The target is a universal stress protein from Pseudomonadota, a member of a family that helps bacteria endure harsh conditions, and the sequence used here may be just one domain of it. The site lies where a helix rich in acidic residues runs beside an exposed β-strand, so it offers charges, hydrophobic patches and open backbone to pair with.

Target sequence: MADKKPDSPSHEPPRGPILVPVDFSAHSEAALLLASDFADGLGCKLAVLHVVHDPQNMPGYYARMAGKKTLTRMADIAGEMLDEFMAKVQKRHPERHALHKAEVLLVKGIPVTRILQVVEKEKASMVVMGSKGATGLRHLLLGSVAEQVLGLAKLPVTIVKEQPKY

The starting binder is a nanobody of 121 residues: QVQLQESGGGLVQAGGSLRLSCAASGRPLIFLTTGWYRQAPGKERELVATISRLGDTNYADSVRGRFTIARDNAKNTVYLQMNSLNPEDTAVYYCNAKAFYKLEGERPEYWGQGTQVTVSS

A model of the two together, with the target as the first chain:
């Protein structure tokens, strides 16, 4: 009797997307590119996330009125920057399937909190993020967002360092 | 945000041509997926054509080969060239634009007010 067992598991639930927080820096671009390689290799989707910081530190009553307009304006500006960032990276890398099919998310709030919330909401299988340029302190810990995500997340986290200069 | 203004609609004889324009303000169209929808009386609004921010085009089967969507980045305007029109193309045509990102789970989306196209037999 011929064996009909397939070479790959077809009944497994799809692997959750790889989540990539970006801040439009070269570090976050490097993280995005590595994550796109992982996603293509693993057969999963890519989710790119930018968190617009809430300007809660604006002073006084006048700051509350200006803060609302400022946050709306910041979200609009961040959306344009995210559009430009993604379009540029996608145009440079037409061969990267997951990059071109990536879900692109913009949220408002505190980066660590929103990253972890989006991990749960999207059922992410991994976070891939830049070290945020802990440059002069390469013997020490990462930038604060990366360090806190690494400490609090309950899923694989990959930290992408900047390219060595030497 | 984004405001969309359609123009170019009107009355045309069957077999004729029209070119619709959608001028945008607020954001460059090169960062949006833009397109045209239409709604005939008593029917649901349906997709006609889209052009992605990277320039990829898509057409409904009913218009493929007759309609062409194009974007002029310098004028921040998207066009729909409609050739070989027939009475079934009679509808209000709406310009639409969508951000490719989702803000708090919802994709920002913008609509024009529509322009009437009437094709007489």
């Amino acid at each position: 009797m011929a064996d009909k067992k397939p070479d790959s598991p077809s009944h497994e639930p799809p692997r959750g997307p790889i989540l990539v927080p970006v801040d439009f820096s070269a570090h976050s671009e490097a993280a995005l590119l590595l994550a796109s390689d992982f996603a293509d290799g693993l057969g999963c989707k890519l989710a790119v996330l930018h968190v617009v910081h809430d300007p809660q530190n604006m002073p006084g009553y006048y700051a509350r009125m200006a803060g609302k307009k400022t946050l709306t304006r910041m979200a609009d500006i961040a959306g344009e920057m995210l559009d430009e960032f993604m379009a540029k990276v996608q145009k440079r890398h037409p061969e990267r399937h997951a990059l071109h099919k990536a879900e692109v998310l913009l949220v408002k709030g505190i980066p660590v909190t929103r990253i972890l919330q989006v991990v749960e909401k999207e059922k992410a299988s991994m976070v891939v993020m830049g070290s945020k340029g802990a440059t002069g302190l390469r013997h020490l810990l990462l930038g604060s967002v990366a360090e806190q995500v690494l400490g609090l997340a309950k899923l694989p986290v990959t930290i992408v360092k900047e390219q060595p200069k030497y | 945000q984004v405001q969309l203004q359609e123009s170019g609609g009107g009355l045309v004889q069957a077999g004729g041509s029209l070119r619709l324009s959608c001028a945008a303000s607020g954001r460059p169209l090169i960062f949006l997926t833009t397109g045209w929808y239409r709604q005939a009386p008593g029917k649901e609004r349906e997709l006609v054509a889209t052009i992605s921010r990277l320039g990829d085009t898509n057409y409904a089967d009913s218009v493929r080969g007759r309609f062409t969507i194009a974007r002029d980045n310098a004028k921040n305007t998207v066009y729909l060239q409609m050739n070989s029109l027939n009475p079934e193309d009679t509808a209000v045509y709406y310009c639409n634009a969508k951000a490719f990102y989702k803000l708090e789970g919802e994709r920002p989306e913008y609509w024009g007010q529509g322009t009437q196209v009437t094709v007489s037999s």

Residues are numbered sequentially along each chain, not by an antibody scheme. Every structure and outcome here is a computed prediction, with no lab measurement behind it.

At the start, the binder's CDR1 and CDR2 loops rest on the target's helix, while CDR3 reaches from the helix to the strand. Each variant is built on and compared with the template, meaning the best design so far.

The first variant is R53Y+L103W. In CDR2, the binder's Arg53 lies against the target's Ala87 and hydrogen-bonds to Gln90, and in CDR3, Leu103 touches the target's Leu106. Predicted binding deteriorates. The tryptophan spreads over the target's Val52, Ala75, Leu106, Val107 and Lys108, but the tyrosine only grazes the target's His100. The lost helix contacts may outweigh the added hydrophobic surface, though the two mutations cannot be separated.

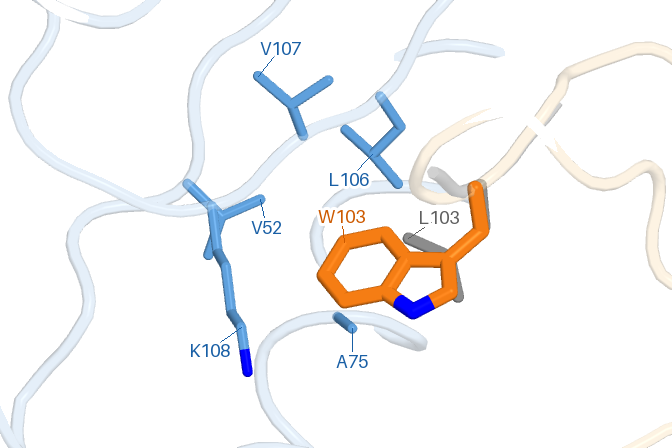
L103W beside the target's Val52, Ala75, Leu106, Val107 and Lys108, with the old side chain in gray, the new one in orange and target residues in blue. The close-ups each come from a single predicted structure, whose polar contacts are dashed; only those that persist from model to model count as bonds in the text.

L103G+E104M changes Leu103 again, along with its neighbor. The binder's Glu104 pairs backbones with the target's Leu106, touches Val107, hydrogen-bonds to the Lys108 backbone and forms a salt bridge with Arg114. This variant is predicted to be a much poorer binder. Glycine makes only faint contact, methionine shifts toward the target's Gln117, Val118 and Lys121, and CDR1 loses some packing on the helix. A flexible glycine next to a lost charge plausibly unsettles the loop.

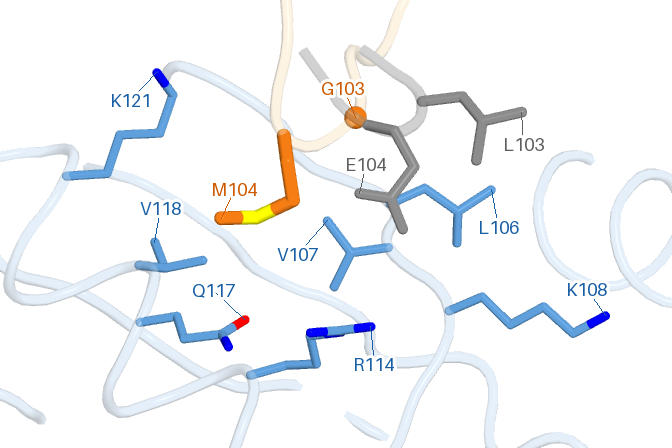
L103G+E104M with the target's Leu106, Val107, Lys108, Arg114, Gln117, Val118 and Lys121.

F31L+K102D+E104D alters Glu104 and two other contacts. Phe31, in CDR1, sits on the target's Asp83 and Glu84. The binder's Lys102 pairs backbones with the target's Val104 and Leu106, touches Leu105 and forms a salt bridge with Glu103. Computationally, the variant compares very unfavorably with the template, and no reliable binding position emerges. Charge reversal is a likely contributor, since an aspartate at 102 would face the target's glutamate.

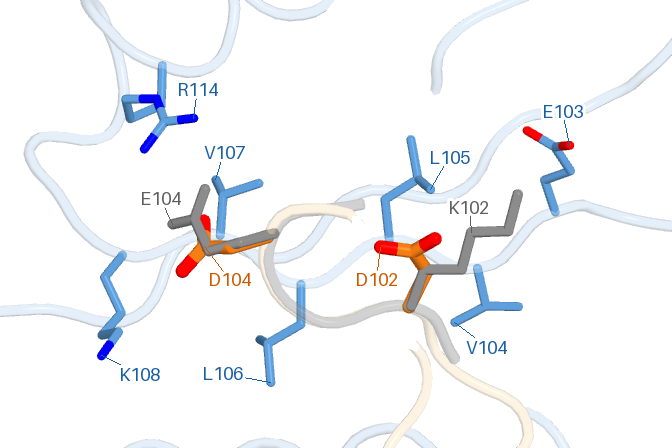
K102D+E104D with the target's strand from Glu103 to Lys108, and Arg114.

R53N on its own shortens the side chain that meets the target's Ala87 and Gln90. Modelled binding remains comparable. Asparagine only brushes Ala87 and the binder's Phe31 slips off the target's Asp83, while the backbones of the binder's Phe100 and Tyr101 gain hydrogen bonds to that aspartate. Arginine appears replaceable here, and the template stays as it is.

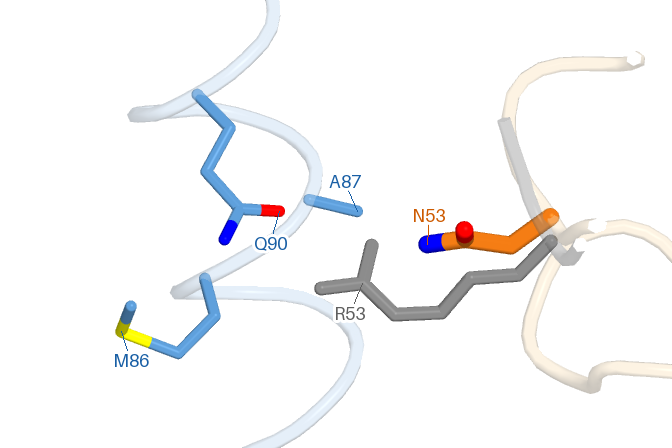
R53N near the target's Met86, Ala87 and Gln90.

L54R+L103M replaces a CDR2 leucine that skims the target's Gln90 and His100, and the CDR3 leucine on the target's Leu106. The prediction is an essentially unchanged binder. Arg54 finds no lasting partner, while methionine keeps the Leu106 contact and reaches the target's Ala75. A long, flexible side chain seems to fit at 103, with no net gain in this pairing.

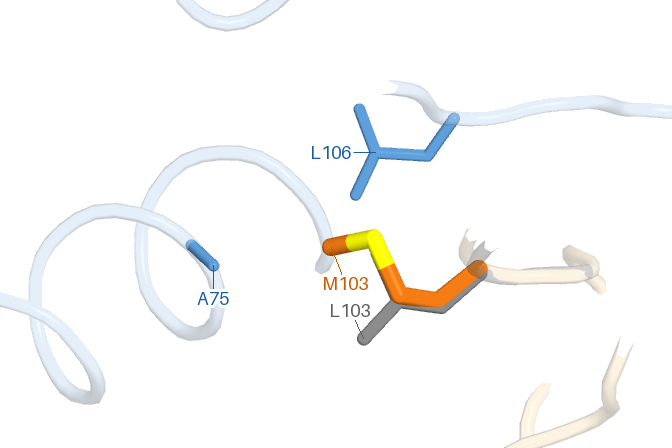
L103M with the target's Ala75 and Leu106.

F31V+L103K exchanges the ring on the target's Asp83 and Glu84, and again the leucine on Leu106. In the computation, it binds less favorably than the template. Lysine forms a salt bridge with the target's Asp76 but gives up the packing on Leu106. Valine hardly reaches the helix, and the binder's Glu104 loses its hold on the strand. The new charge pair apparently cannot make up for the combined losses.

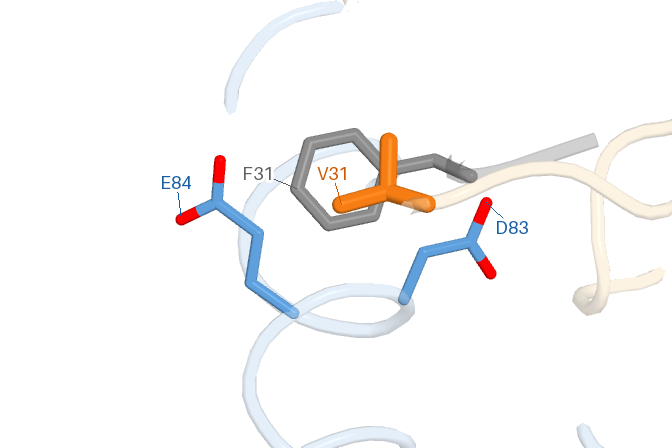
F31V with the target's Asp83 and Glu84.

R53L+Y101A changes the arginine at the target's Ala87 and Gln90, together with the binder's Tyr101, which spans helix and strand by touching the target's Gly79, Asp83, Val104 and Leu106. Predicted binding deteriorates sharply, leaving no trustworthy placement. Because the arginine has already proved replaceable, the missing tyrosine is the stronger suspect: alanine cannot fill the space that the ring occupies. Leucine at 53 may contribute too.

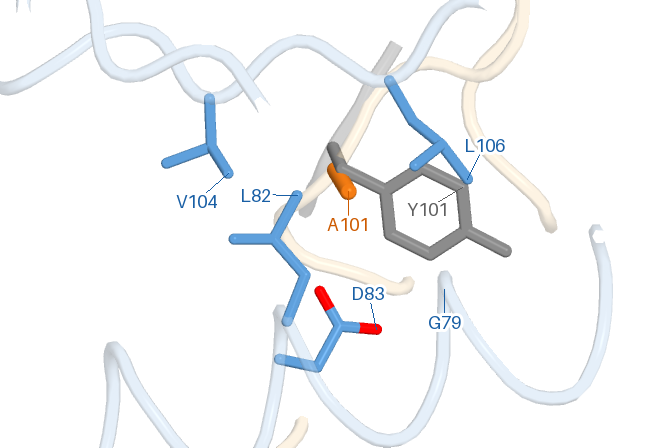
Y101A with the target's Gly79, Leu82, Asp83, Val104 and Leu106.

L54V alone trims the leucine that skims the target's Gln90 and His100. It is expected to leave binding much as it was. Valine makes no persistent contact, and the binder's other contacts shuffle around the target's Asp83. In this template, position 54 seems too peripheral to matter much.

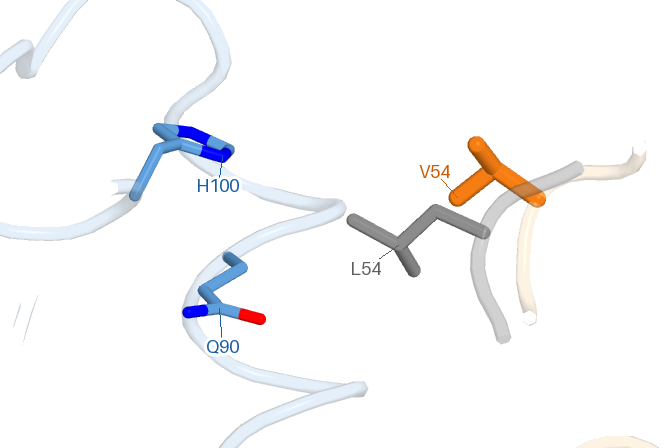
L54V near the target's Gln90 and His100.

F100S+L103A shrinks two hydrophobic CDR3 residues: Phe100, which lies on the target's Met86 and Val104, and Leu103, on the target's Leu106. Computationally, the variant binds comparably to the template. Alanine keeps only a light touch on Leu106, but serine hydrogen-bonds to the target's Asp83 through both side chain and backbone, and the binder's Tyr101 picks up the target's Leu82. These gains may offset the lost packing. Neither original side chain looks indispensable.

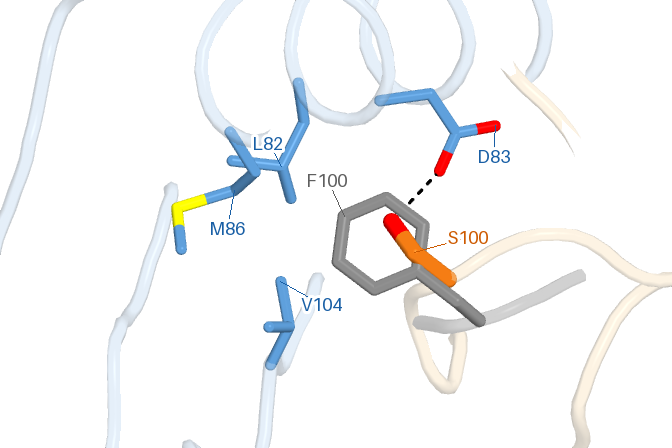
F100S with the target's Leu82, Asp83, Met86 and Val104.

G26F+F31Y+E104N involves a CDR1 glycine that grazes the target's Glu80, the ring on Asp83 and Glu84, and the glutamate bound to the strand and Arg114. Modelled binding stays about level. Phe26 adds little, Tyr31 settles on the target's Glu84 and Ala87, and Asn104 retains only a faint contact with Leu106. Another aromatic ring seems acceptable at 31, and the contacts of Glu104 look less important than they first appeared.

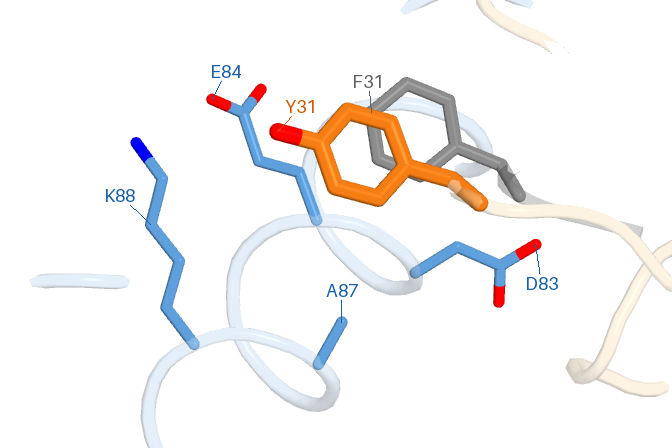
F31Y with the target's Asp83, Glu84, Ala87 and Lys88.

F31N+F100L+Y101K replaces the binder's rings on the helix at the target's Asp83 and Glu84, over Met86 and Val104, and between helix and strand. The result is predicted to be a far poorer binder, with no dependable docking position. Position 100 has already accepted serine, so suspicion falls more on 31 and 101. Lysine at 101 would put a charge where a flat ring covered the target's Val104 and Leu106.

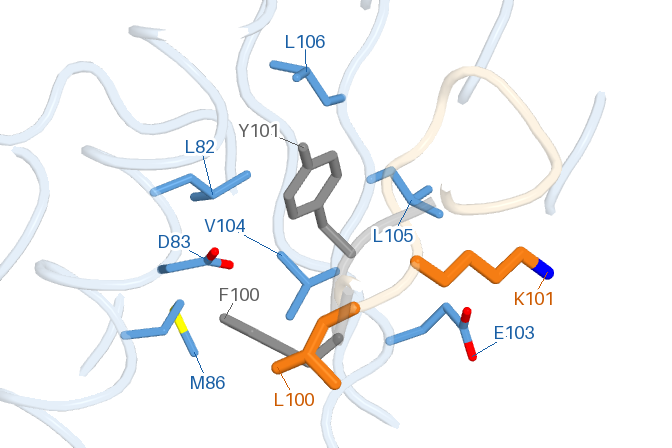
F100L+Y101K laid onto the template's pose, with the target's Leu82, Asp83, Met86 and Glu103 through Leu106.

L32H+R53N+K102R changes a CDR1 leucine with no stable contact, the arginine at the target's Ala87 and Gln90, and the lysine that pairs with the strand and bridges to the target's Glu103. Computed binding compares unfavorably with the template. His32 and Asn53 make no lasting contacts, and Arg102 keeps the backbone pairing but loses the salt bridge. Since R53N alone was neutral, that loss is a plausible cause, although histidine could also affect the shape of CDR1.

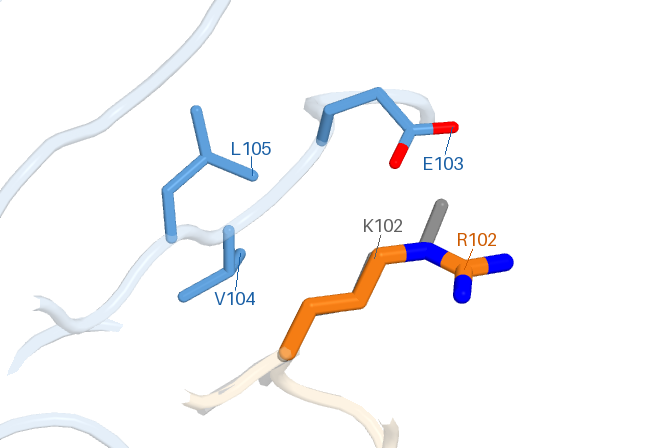
K102R with the target's Glu103, Val104 and Leu105.

A99S+L103R alters Ala99, a CDR3 residue with no regular target contact, and the leucine on the target's Leu106. Predicted binding improves, and this variant becomes the template. Serine hydrogen-bonds to the target's Asp83. Arginine lies along Ala75 and Leu106 and forms a salt bridge with Asp76, combining the packing seen with methionine and the charge pairing seen with lysine. Either mutation, or both, may be responsible. Elsewhere, the binder's Phe31 gains the target's Lys88 and Leu54 gains Lys91, while the binder's Glu104 lets go of the strand.

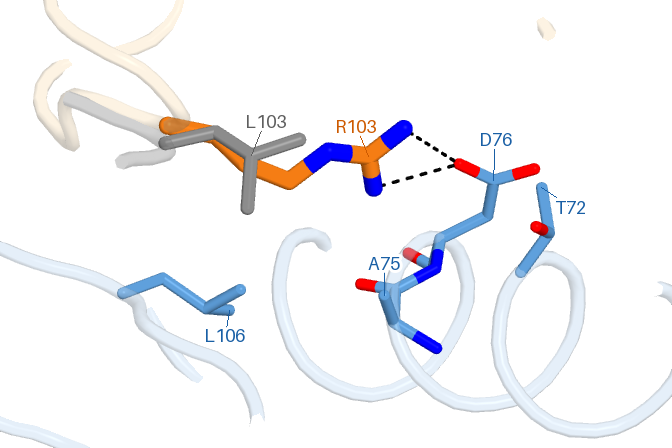
L103R with the target's Thr72, Ala75, Asp76 and Leu106.

R53N+L54V+N58K reworks CDR2 on this template. Arg53 still meets the target's Ala87 and Gln90, Leu54 now rests on Lys91, and Asn58 has no steady partner. The combination is predicted to make a better binder, and all three mutations are carried forward. Asn53 preserves the arginine's contacts, Val54 nestles against the target's Gln90 and His100, and the binder's Phe100 gains packing on Asp83 and Ala87. Lys58 remains unengaged. R53N and L54V were each neutral on the earlier template, so the shorter side chains may help only together or alongside the revised CDR3, and an indirect effect of the lysine cannot be excluded.

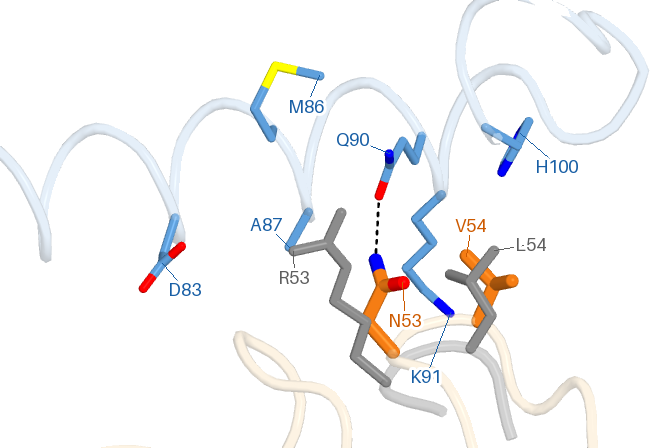
R53N+L54V with the target's Asp83, Met86, Ala87, Gln90, Lys91 and His100.

F100M changes a ring that now lies against the target's Asp83 and Ala87, with its backbone hydrogen-bonded to Asp83. Computationally, the variant binds more favorably than the template and replaces it. Methionine keeps those contacts and adds the target's Met86. The gain belongs to this one mutation, probably because a flexible chain follows the helix surface more closely than a rigid ring does.

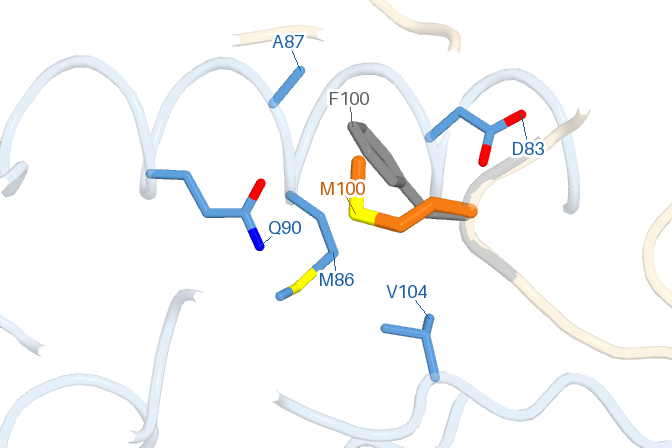
F100M with the target's Asp83, Met86, Ala87, Gln90 and Val104.

The best design overall carries R53N+L54V+N58K+A99S+F100M+L103R. It is predicted to bind far better than the start, with a confidently modelled interface.

Its sequence is: QVQLQESGGGLVQAGGSLRLSCAASGRPLIFLTTGWYRQAPGKERELVATISNVGDTKYADSVRGRFTIARDNAKNTVYLQMNSLNPEDTAVYYCNAKSMYKREGERPEYWGQGTQVTVSS

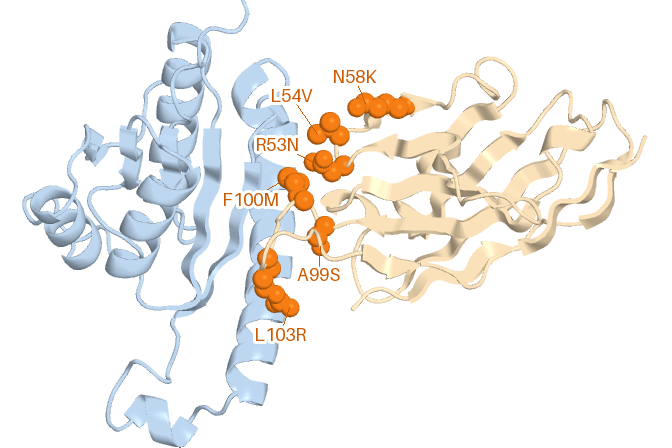
The whole final complex, with the target in pale blue, the binder in pale orange and the side chains that differ from the start as orange spheres.

For this target, the predictions favor a CDR3 that holds helix and strand together. That means tyrosine at binder position 101 to span them, and lysine at 102 to pair with the strand's backbone and meet the target's Glu103. Methionine at 100 suits the patch around the target's Met86 and Ala87. Serine at 99, bonding to the target's Asp83, and arginine at 103, packing on Leu106 while reaching Asp76, are favored as a pair. Along the helix, the predictions prefer an aromatic ring at binder position 31 and, with this CDR3, compact side chains at 53 and 54. The binder's Glu104 appears less critical.

The changes to avoid are losing the ring at 31 or 101, replacing the lysine at 102, especially with an acid, and putting glycine at 103. Each appears only in combination with other mutations, so the blame is inferred, but every variant containing one is predicted to bind worse.